Engineer: The target is a sulfurtransferase TusA family protein from Nitrospirota: MGNDMKVDKTLDIKGLSAQRLKEVTQEILNMMAKGQILRVIADNAETDMAISMVCEHLGCRLLSMEQDGGVVCLTIMK

The starting binder is a nanobody, numbered sequentially along its chain: EVQLVESGGGLVQAGGSLRLSCAASGFTVSSNNMYWYRQAPGKEREWVAAIRSDGDIKYADSVKGRFTISRDNSKNTVYLQMNSLKPEDTAVYYCNVLVRRDDRPYERYWGQGTQVTVSS

Computed backbone of the complex, before any changes:
């Protein structure tokens, strides 16, 4: 079983506001090719909701979420 | 079918209290991150509180110390206890969830909202 998903880009954006987190993530996703994988690491209390809003707006797929306390790691397919 | 139903809103004097409920069906509240948002007239919807599946709880700065989010897993319901209410808390309050079903990507669901009006 192959569990390794090729991650095309990683964004470590801890410390950002929810608005800046959305802006940065949207900017990066807009530059990515369809089917590419973005990994986002953030610590805002709204991270998963903010990222889900970006994904819905752009038509991207939020594939997975891992969380440990205040840190969230999300995997998005363009 | 995922459904969220808010209740408990109403008119209250400044300094008063209300408890909002969000009854959920189609998913288990304890297994998902649950959120409260609010939207005042003419403003964008803003985050208020979160309770994560791992038990982590967070609040917006504007409500810390006054609002308490909680859940009752036996009733599949999330609550927002609102104390020391101010006119600035006047808004429609929404609960929402980000949930993954089967092999599908995560999807957001919102309730219909419940109106909270705080008079001075």
């Amino acid at each position: 079983m192959g569990n390794d998903m090729k991650v095309d880009k990683t964004l470590d954006i801890k410390g950002l506001s929810a608005q800046r987190l959305k802006e940065v993530t949207q900017e990066i996703l807009n530059m990515m090719a369809k089917g590419q994988i973005l990994r986002v690491i953030a610590d805002n209390a709204e991270t998963d909701m903010a990222i889900s809003m970006v994904c819905e707006h752009l038509g991207c797929r939020l594939l997975s979420m891992e969380q440990d306390g205040g840190v969230v790691c999300l995997t998005i397919m363009k | 079918e995922v459904q969220l139903v808010e209740s408990g809103g109403g008119l209250v004097q400044a300094g008063g209290s209300l408890r909002l409920s969000c009854a959920a069906s189609g998913f288990t509240v304890s297994s998902n991150n649950m959120y409260w948002y609010r939207q005042a007239p003419g403003k964008e919807r803003e985050w208020v509180a979160a309770i994560r599946s791992d038990g982590d709880i967070k609040y917006a700065d504007s409500v810390k110390g006054r609002f308490t989010i909680s859940r009752d897993n036996s009733k599949n319901t999330v609550y927002l206890q609102m104390n020391s209410l101010k006119p600035e808390d006047t808004a429609v309050y929404y609960c929402n969830v980000l949930v993954r079903r089967d092999d599908r990507p995560y999807e957001r669901y919102w309730g219909q909202g419940t109106q909270v009006t705080v008079s001075s």

Where do they meet?

Analyst: The site spans the target's helical stretch from Asp48 to Glu56, strand residues from Arg61 to Asp68, and loop residues Ala45, Glu46 and Gly69. All three binder CDRs and some framework residues reach it. Every structure and effect on binding here comes from computation, with nothing measured.

Engineer: What do R52E and Y106I do to the binder?

Analyst: The variant ranks far worse, with no reliable placement. In the starting design, binder Arg52 forms a salt bridge with target Asp48, which glutamate might repel, while binder Tyr106 lies along the target strand from Leu62 to Met65. Either substitution could be responsible.

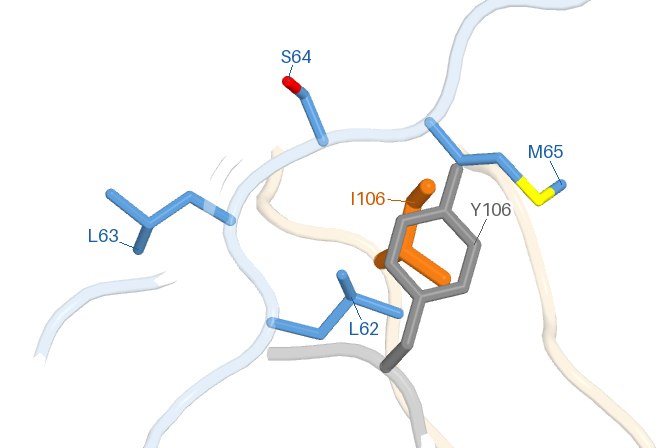
Y106I is shown beside target Leu62, Leu63, Ser64 and Met65, with the old side chain gray, the new one orange and the target blue. These views use one predicted model apiece and draw its polar contacts as dashes; the text goes by what most predictions agree on, which may be fewer bonds.

Engineer: And R52H, S53Y and K58Y in CDR2?

Analyst: They are predicted to be harmful, and the pose is uncertain. They alter the binder side chains that pair with target Asp48, hydrogen-bond to Gln67 and rest against Ala45, but their effects cannot be separated.

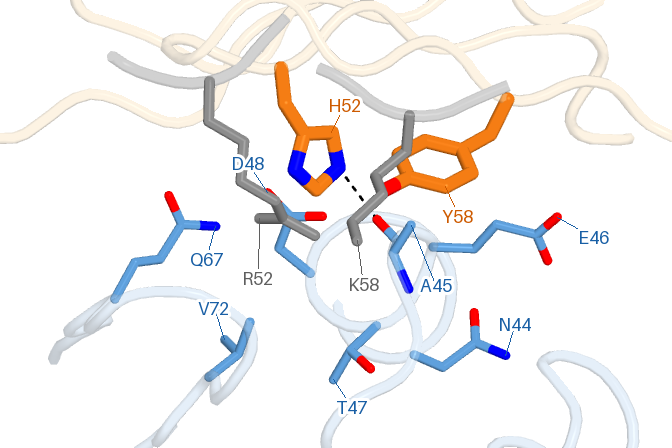
R52H and K58Y appear with target Asn44 through Asp48, Gln67 and Val72.

Engineer: How about D56N with R108I?

Analyst: This pair is expected to enhance affinity and becomes the best design so far. Binder Ile108 in CDR3 keeps arginine's contact with target Met49, Ser52 and Met53, giving up a hydrogen bond to Ser52 and a salt bridge with Glu56. A nonpolar side chain may suit those methionines. Binder Asn56 makes no lasting contact, but removing a charge there could also contribute.

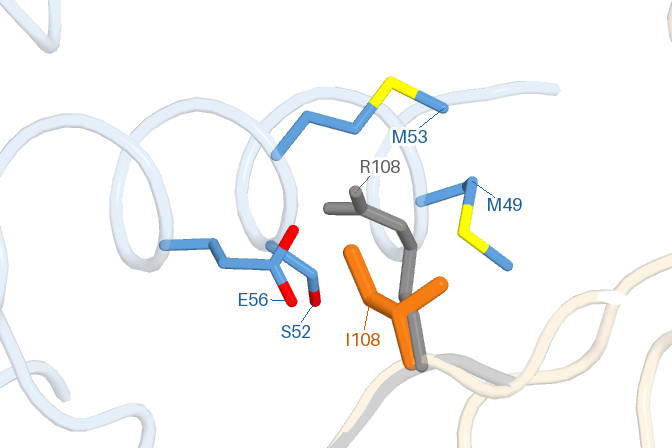
R108I faces target Met49, Ser52, Met53 and Glu56.

Engineer: What follows from adding N33K, Y35D and Y106M?

Analyst: The result is far inferior by the score, without a dependable pose. Binder Asn33 and Tyr35 in CDR1 both hydrogen-bond to target Asp48, so an aspartate at 35 may be repelled. The ring at binder 106 also goes, leaving the cause open.

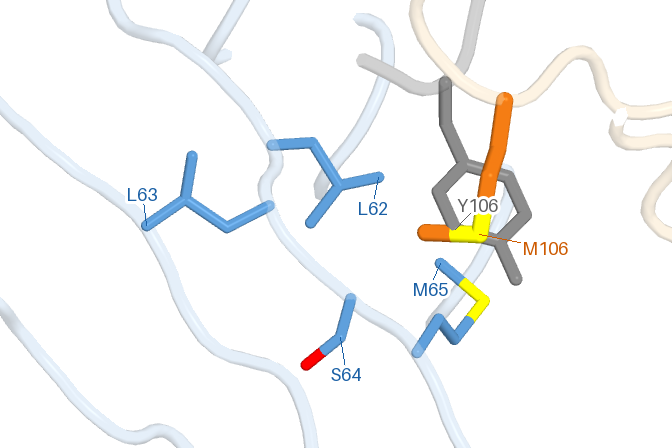
Y106M sits beside target Leu62 through Met65.

Engineer: What about R100E alone?

Analyst: It is expected to reduce affinity sharply, and no convincing complex emerges. Binder Arg100 in CDR3 only grazes target Leu63 in the best design so far, so the contacts do not explain this. Negative charge may be unwelcome near a site with several acidic residues.

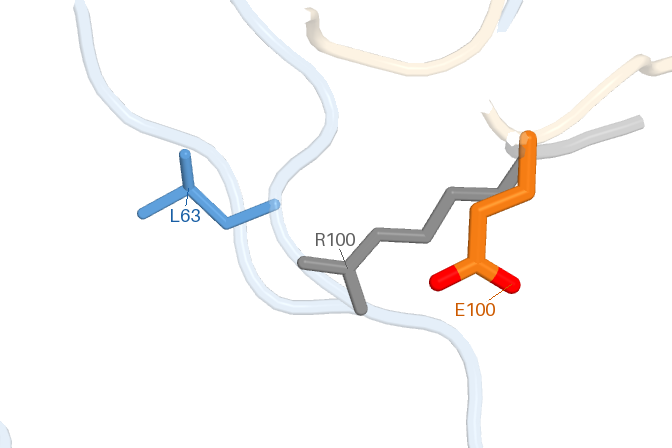
R100E is drawn with target Leu63.

Engineer: And Y35R with R100G?

Analyst: That variant ranks much worse and has no settled pose. It removes the binder tyrosine that bonds to target Asp48 and lies against Met49, while glycine may loosen CDR3. Neither effect is isolated.

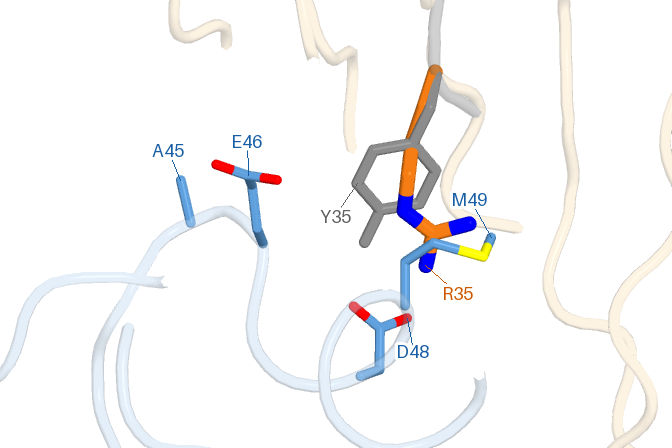
Y35R, overlaid on the earlier design's pose, appears with target Ala45, Glu46, Asp48 and Met49.

Engineer: What does K58Y do by itself?

Analyst: It is predicted to be helpful and is carried forward. Like the lysine, binder Tyr58 rests against target Ala45, and binder Tyr35 regains close contact with target Asp48. A flat ring plausibly covers alanine's methyl group better than a flexible, charged chain does.

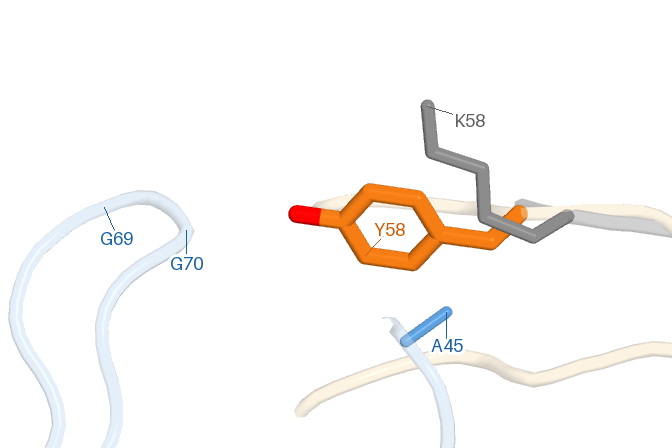
K58Y is shown near target Ala45, Gly69 and Gly70.

Engineer: And Y106I by itself?

Analyst: Predicted affinity falls steeply. Binder Ile106 keeps the backbone hydrogen bond with target Leu62 and still touches Leu62 and Ser64, but no longer reaches Leu63 or Met65. Binder Leu98 also trades target Leu62 for Met49. The shorter, branched side chain seems unable to cover the strand as tyrosine does.

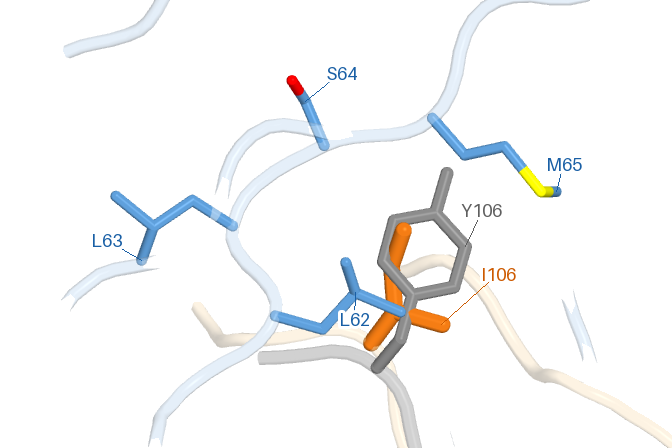
Y106I lies along target Leu62 through Met65.

Engineer: How do N33E, Y35R and R52K fare?

Analyst: They rank far worse, with the binder's position unresolved. Binder Asn33 and Tyr35 normally bond to target Asp48, and binder Arg52 by now bonds to the backbone of target Asn44 and Ala45. The new charged side chains may disrupt that network.

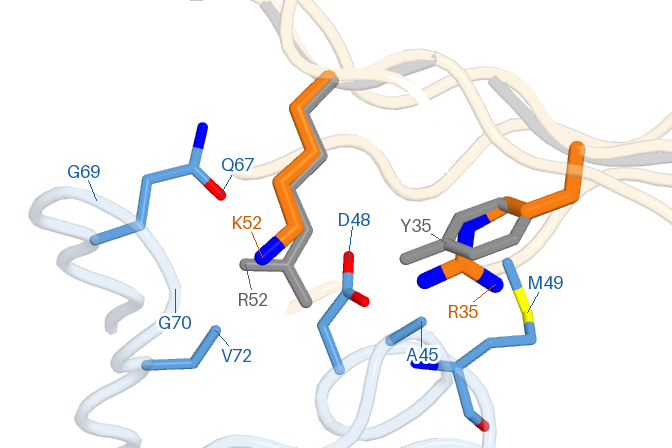
R52K and Y35R, overlaid on the earlier pose, appear with target residues including Ala45, Asp48, Met49 and Gln67.

Engineer: What about N33D, N56S and Y58W?

Analyst: The combination is predicted to be very harmful and yields no trustworthy pose. Binder Asn33 bonds to target Asp48 and Gln67, and aspartate lacks its amide donor and could repel Asp48. Tryptophan might also crowd target Ala45, whereas binder 56 only brushes target Gly69.

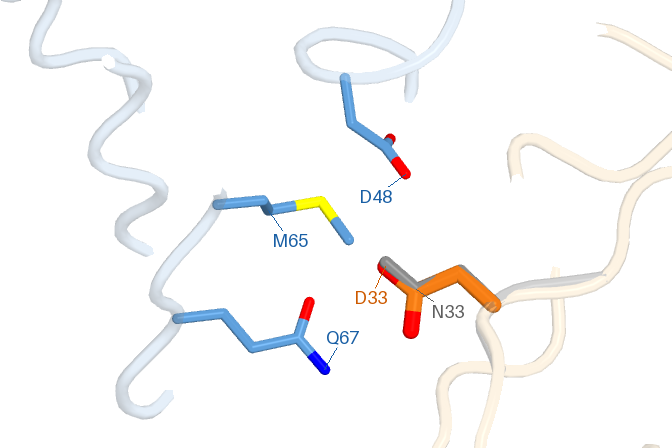
N33D, overlaid on the earlier pose, faces target Asp48, Met65 and Gln67.

Engineer: And V97A, P105I and I108Q in CDR3?

Analyst: By the score they are greatly inferior, and the placement is unreliable. Binder Val97 hardly meets the target, but Pro105 leans on target Arg61 and Ile108 covers the target helix. Losing proline's rigidity or isoleucine's nonpolar surface could each matter.

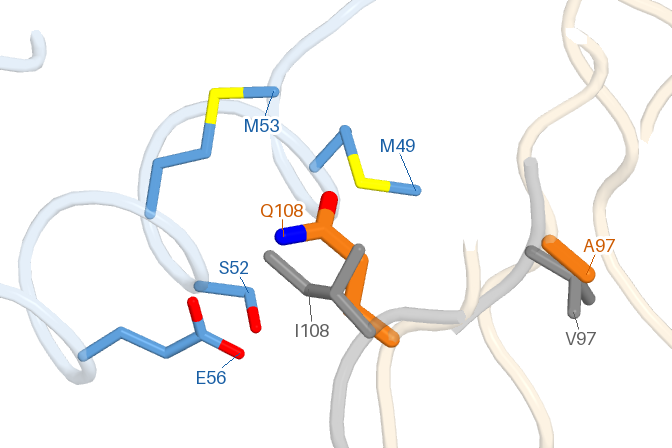
I108Q and V97A, overlaid on the earlier pose, appear with target Met49, Ser52, Met53 and Glu56.

Engineer: What happens with R52H, S53Y and D54N?

Analyst: The variant ranks better and becomes the best design so far. Binder His52 keeps the bond to target Ala45's backbone and nestles against that residue, though the bond to Asn44 goes. Binder Tyr53 exchanges serine's hydrogen bond to target Gln67 for close contact with it and a bond to Gly69's backbone. Binder Asn54 stays peripheral, while Tyr35 gains contacts with target Ala45 and Glu46.

The rings may fit these loops more snugly, but credit belongs to the group. His52, Tyr53 and Tyr58 ranked worse in the starting binder, so context, here D54N, D56N and R108I, appears to matter.

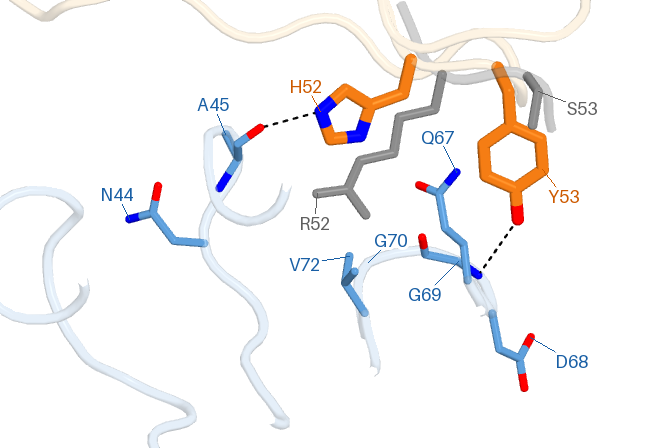
R52H and S53Y are shown with target residues including Asn44, Ala45, Gln67 and Gly69.

Engineer: What does D102G do?

Analyst: It is predicted to be harmless but brings no gain, so it is not kept. Neither aspartate nor glycine at this CDR3 position holds a contact with the target.

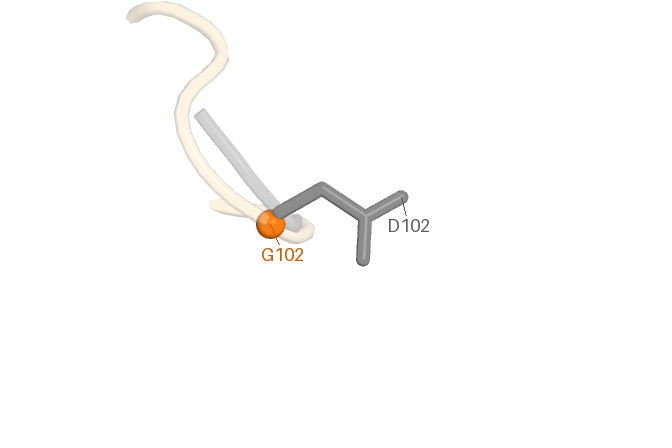
D102G is shown with no target residue close enough to draw.

Engineer: And R104G?

Analyst: The ranking is essentially unchanged, and binder Arg104 stays. This position engages the target neither before nor after, which probably explains the tolerance.

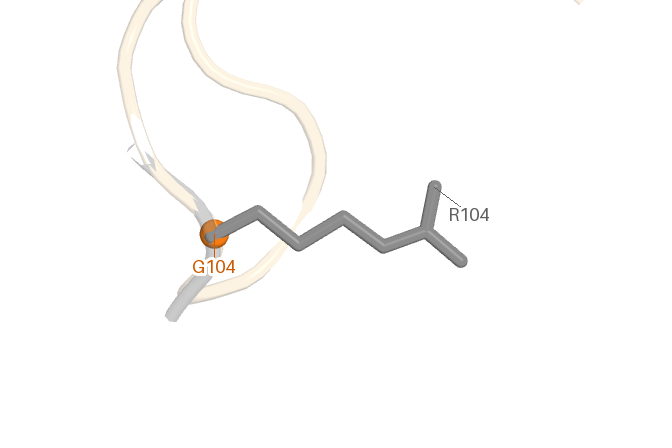
R104G appears without any target residue in drawing range.

Engineer: How about Y35F, Y53N and L98N?

Analyst: Together they are expected to reduce affinity greatly, leaving the pose in doubt. Phenylalanine lacks the hydroxyl that binder Tyr35 can offer target Asp48. Asparagines replace the binder ring against target Gln67 and the leucine lodged among target Asp48, Ser52, Leu62 and Met65. Any of these losses could count.

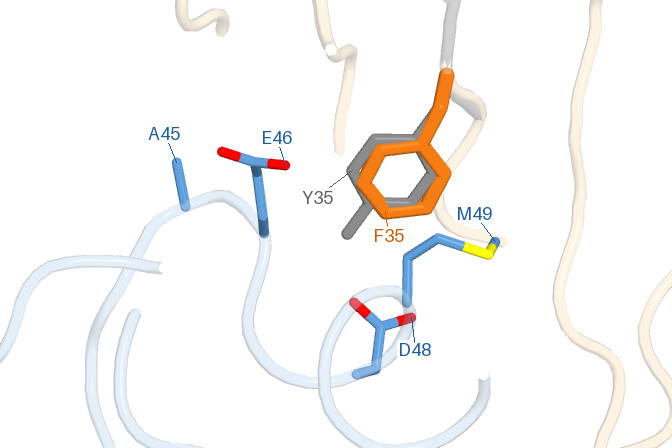
Y35F, overlaid on the earlier pose, sits near target Ala45, Glu46, Asp48 and Met49.

Engineer: And N33Y with Y53T?

Analyst: This variant ranks far worse, with no credible placement. Tyrosine may be too bulky where binder Asn33 bridges target Asp48 and Gln67, and threonine may be too short to reach target Gly69.

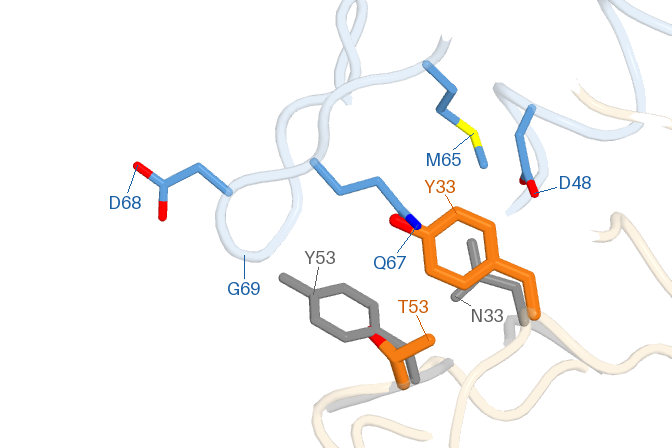
N33Y and Y53T, overlaid on the earlier pose, appear with target Asp48, Met65 and Gln67 through Gly69.

Engineer: What about H52R, L98H and Y106F?

Analyst: They are predicted to do substantial harm, and the complex is poorly defined. Arginine was workable at binder 52 earlier, though with different neighbours. Histidine brings polarity beside target Leu62 and Met65, and phenylalanine drops the hydroxyl at binder 106. The blame cannot be assigned.

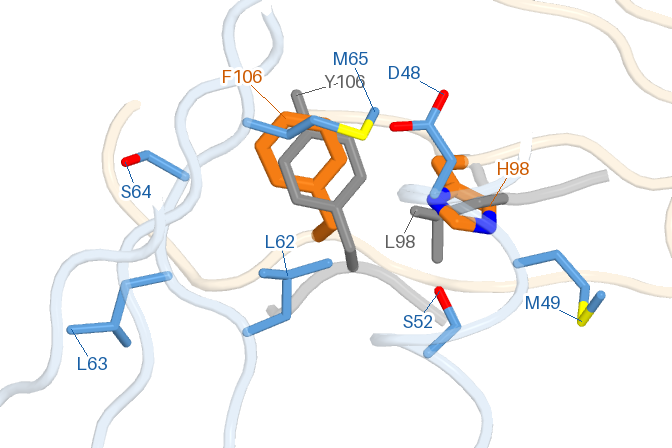
L98H and Y106F are drawn with target Asp48, Met49, Ser52 and Leu62 through Met65.

Engineer: Which design is best overall?

Analyst: The one carrying R52H, S53Y, D54N, D56N, K58Y and R108I ranks far better than the start and has a confidently predicted interface: EVQLVESGGGLVQAGGSLRLSCAASGFTVSSNNMYWYRQAPGKEREWVAAIHYNGNIYYADSVKGRFTISRDNSKNTVYLQMNSLKPEDTAVYYCNVLVRRDDRPYEIYWGQGTQVTVSS

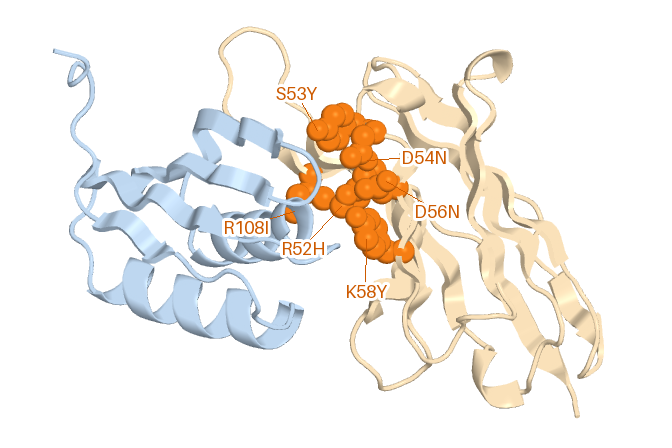
The whole final complex shows the target in pale blue and the binder in pale orange, with changed side chains as orange spheres.

Engineer: What does this target want from a binder?

Analyst: The predictions favor neutral hydrogen-bonding side chains, binder Asn33 and Tyr35, around target Asp48. They favor binder Tyr58 against target Ala45 and, as a group with Asn54, His52 and Tyr53 by the target's Ala45 and Gln67. Nonpolar binder Leu98 and Ile108 cover the target's methionines, supported by framework Tyr37 and Trp110, while binder Tyr106 spans the target strand.

The clearest substitutions to avoid are isoleucine at binder 106 and glutamate at 100. Charges at binder 33 or 35 and polar residues at 98 also look unfavorable, though that evidence comes only from combinations. Binder positions 102 and 104 each tolerate glycine, with no predicted benefit.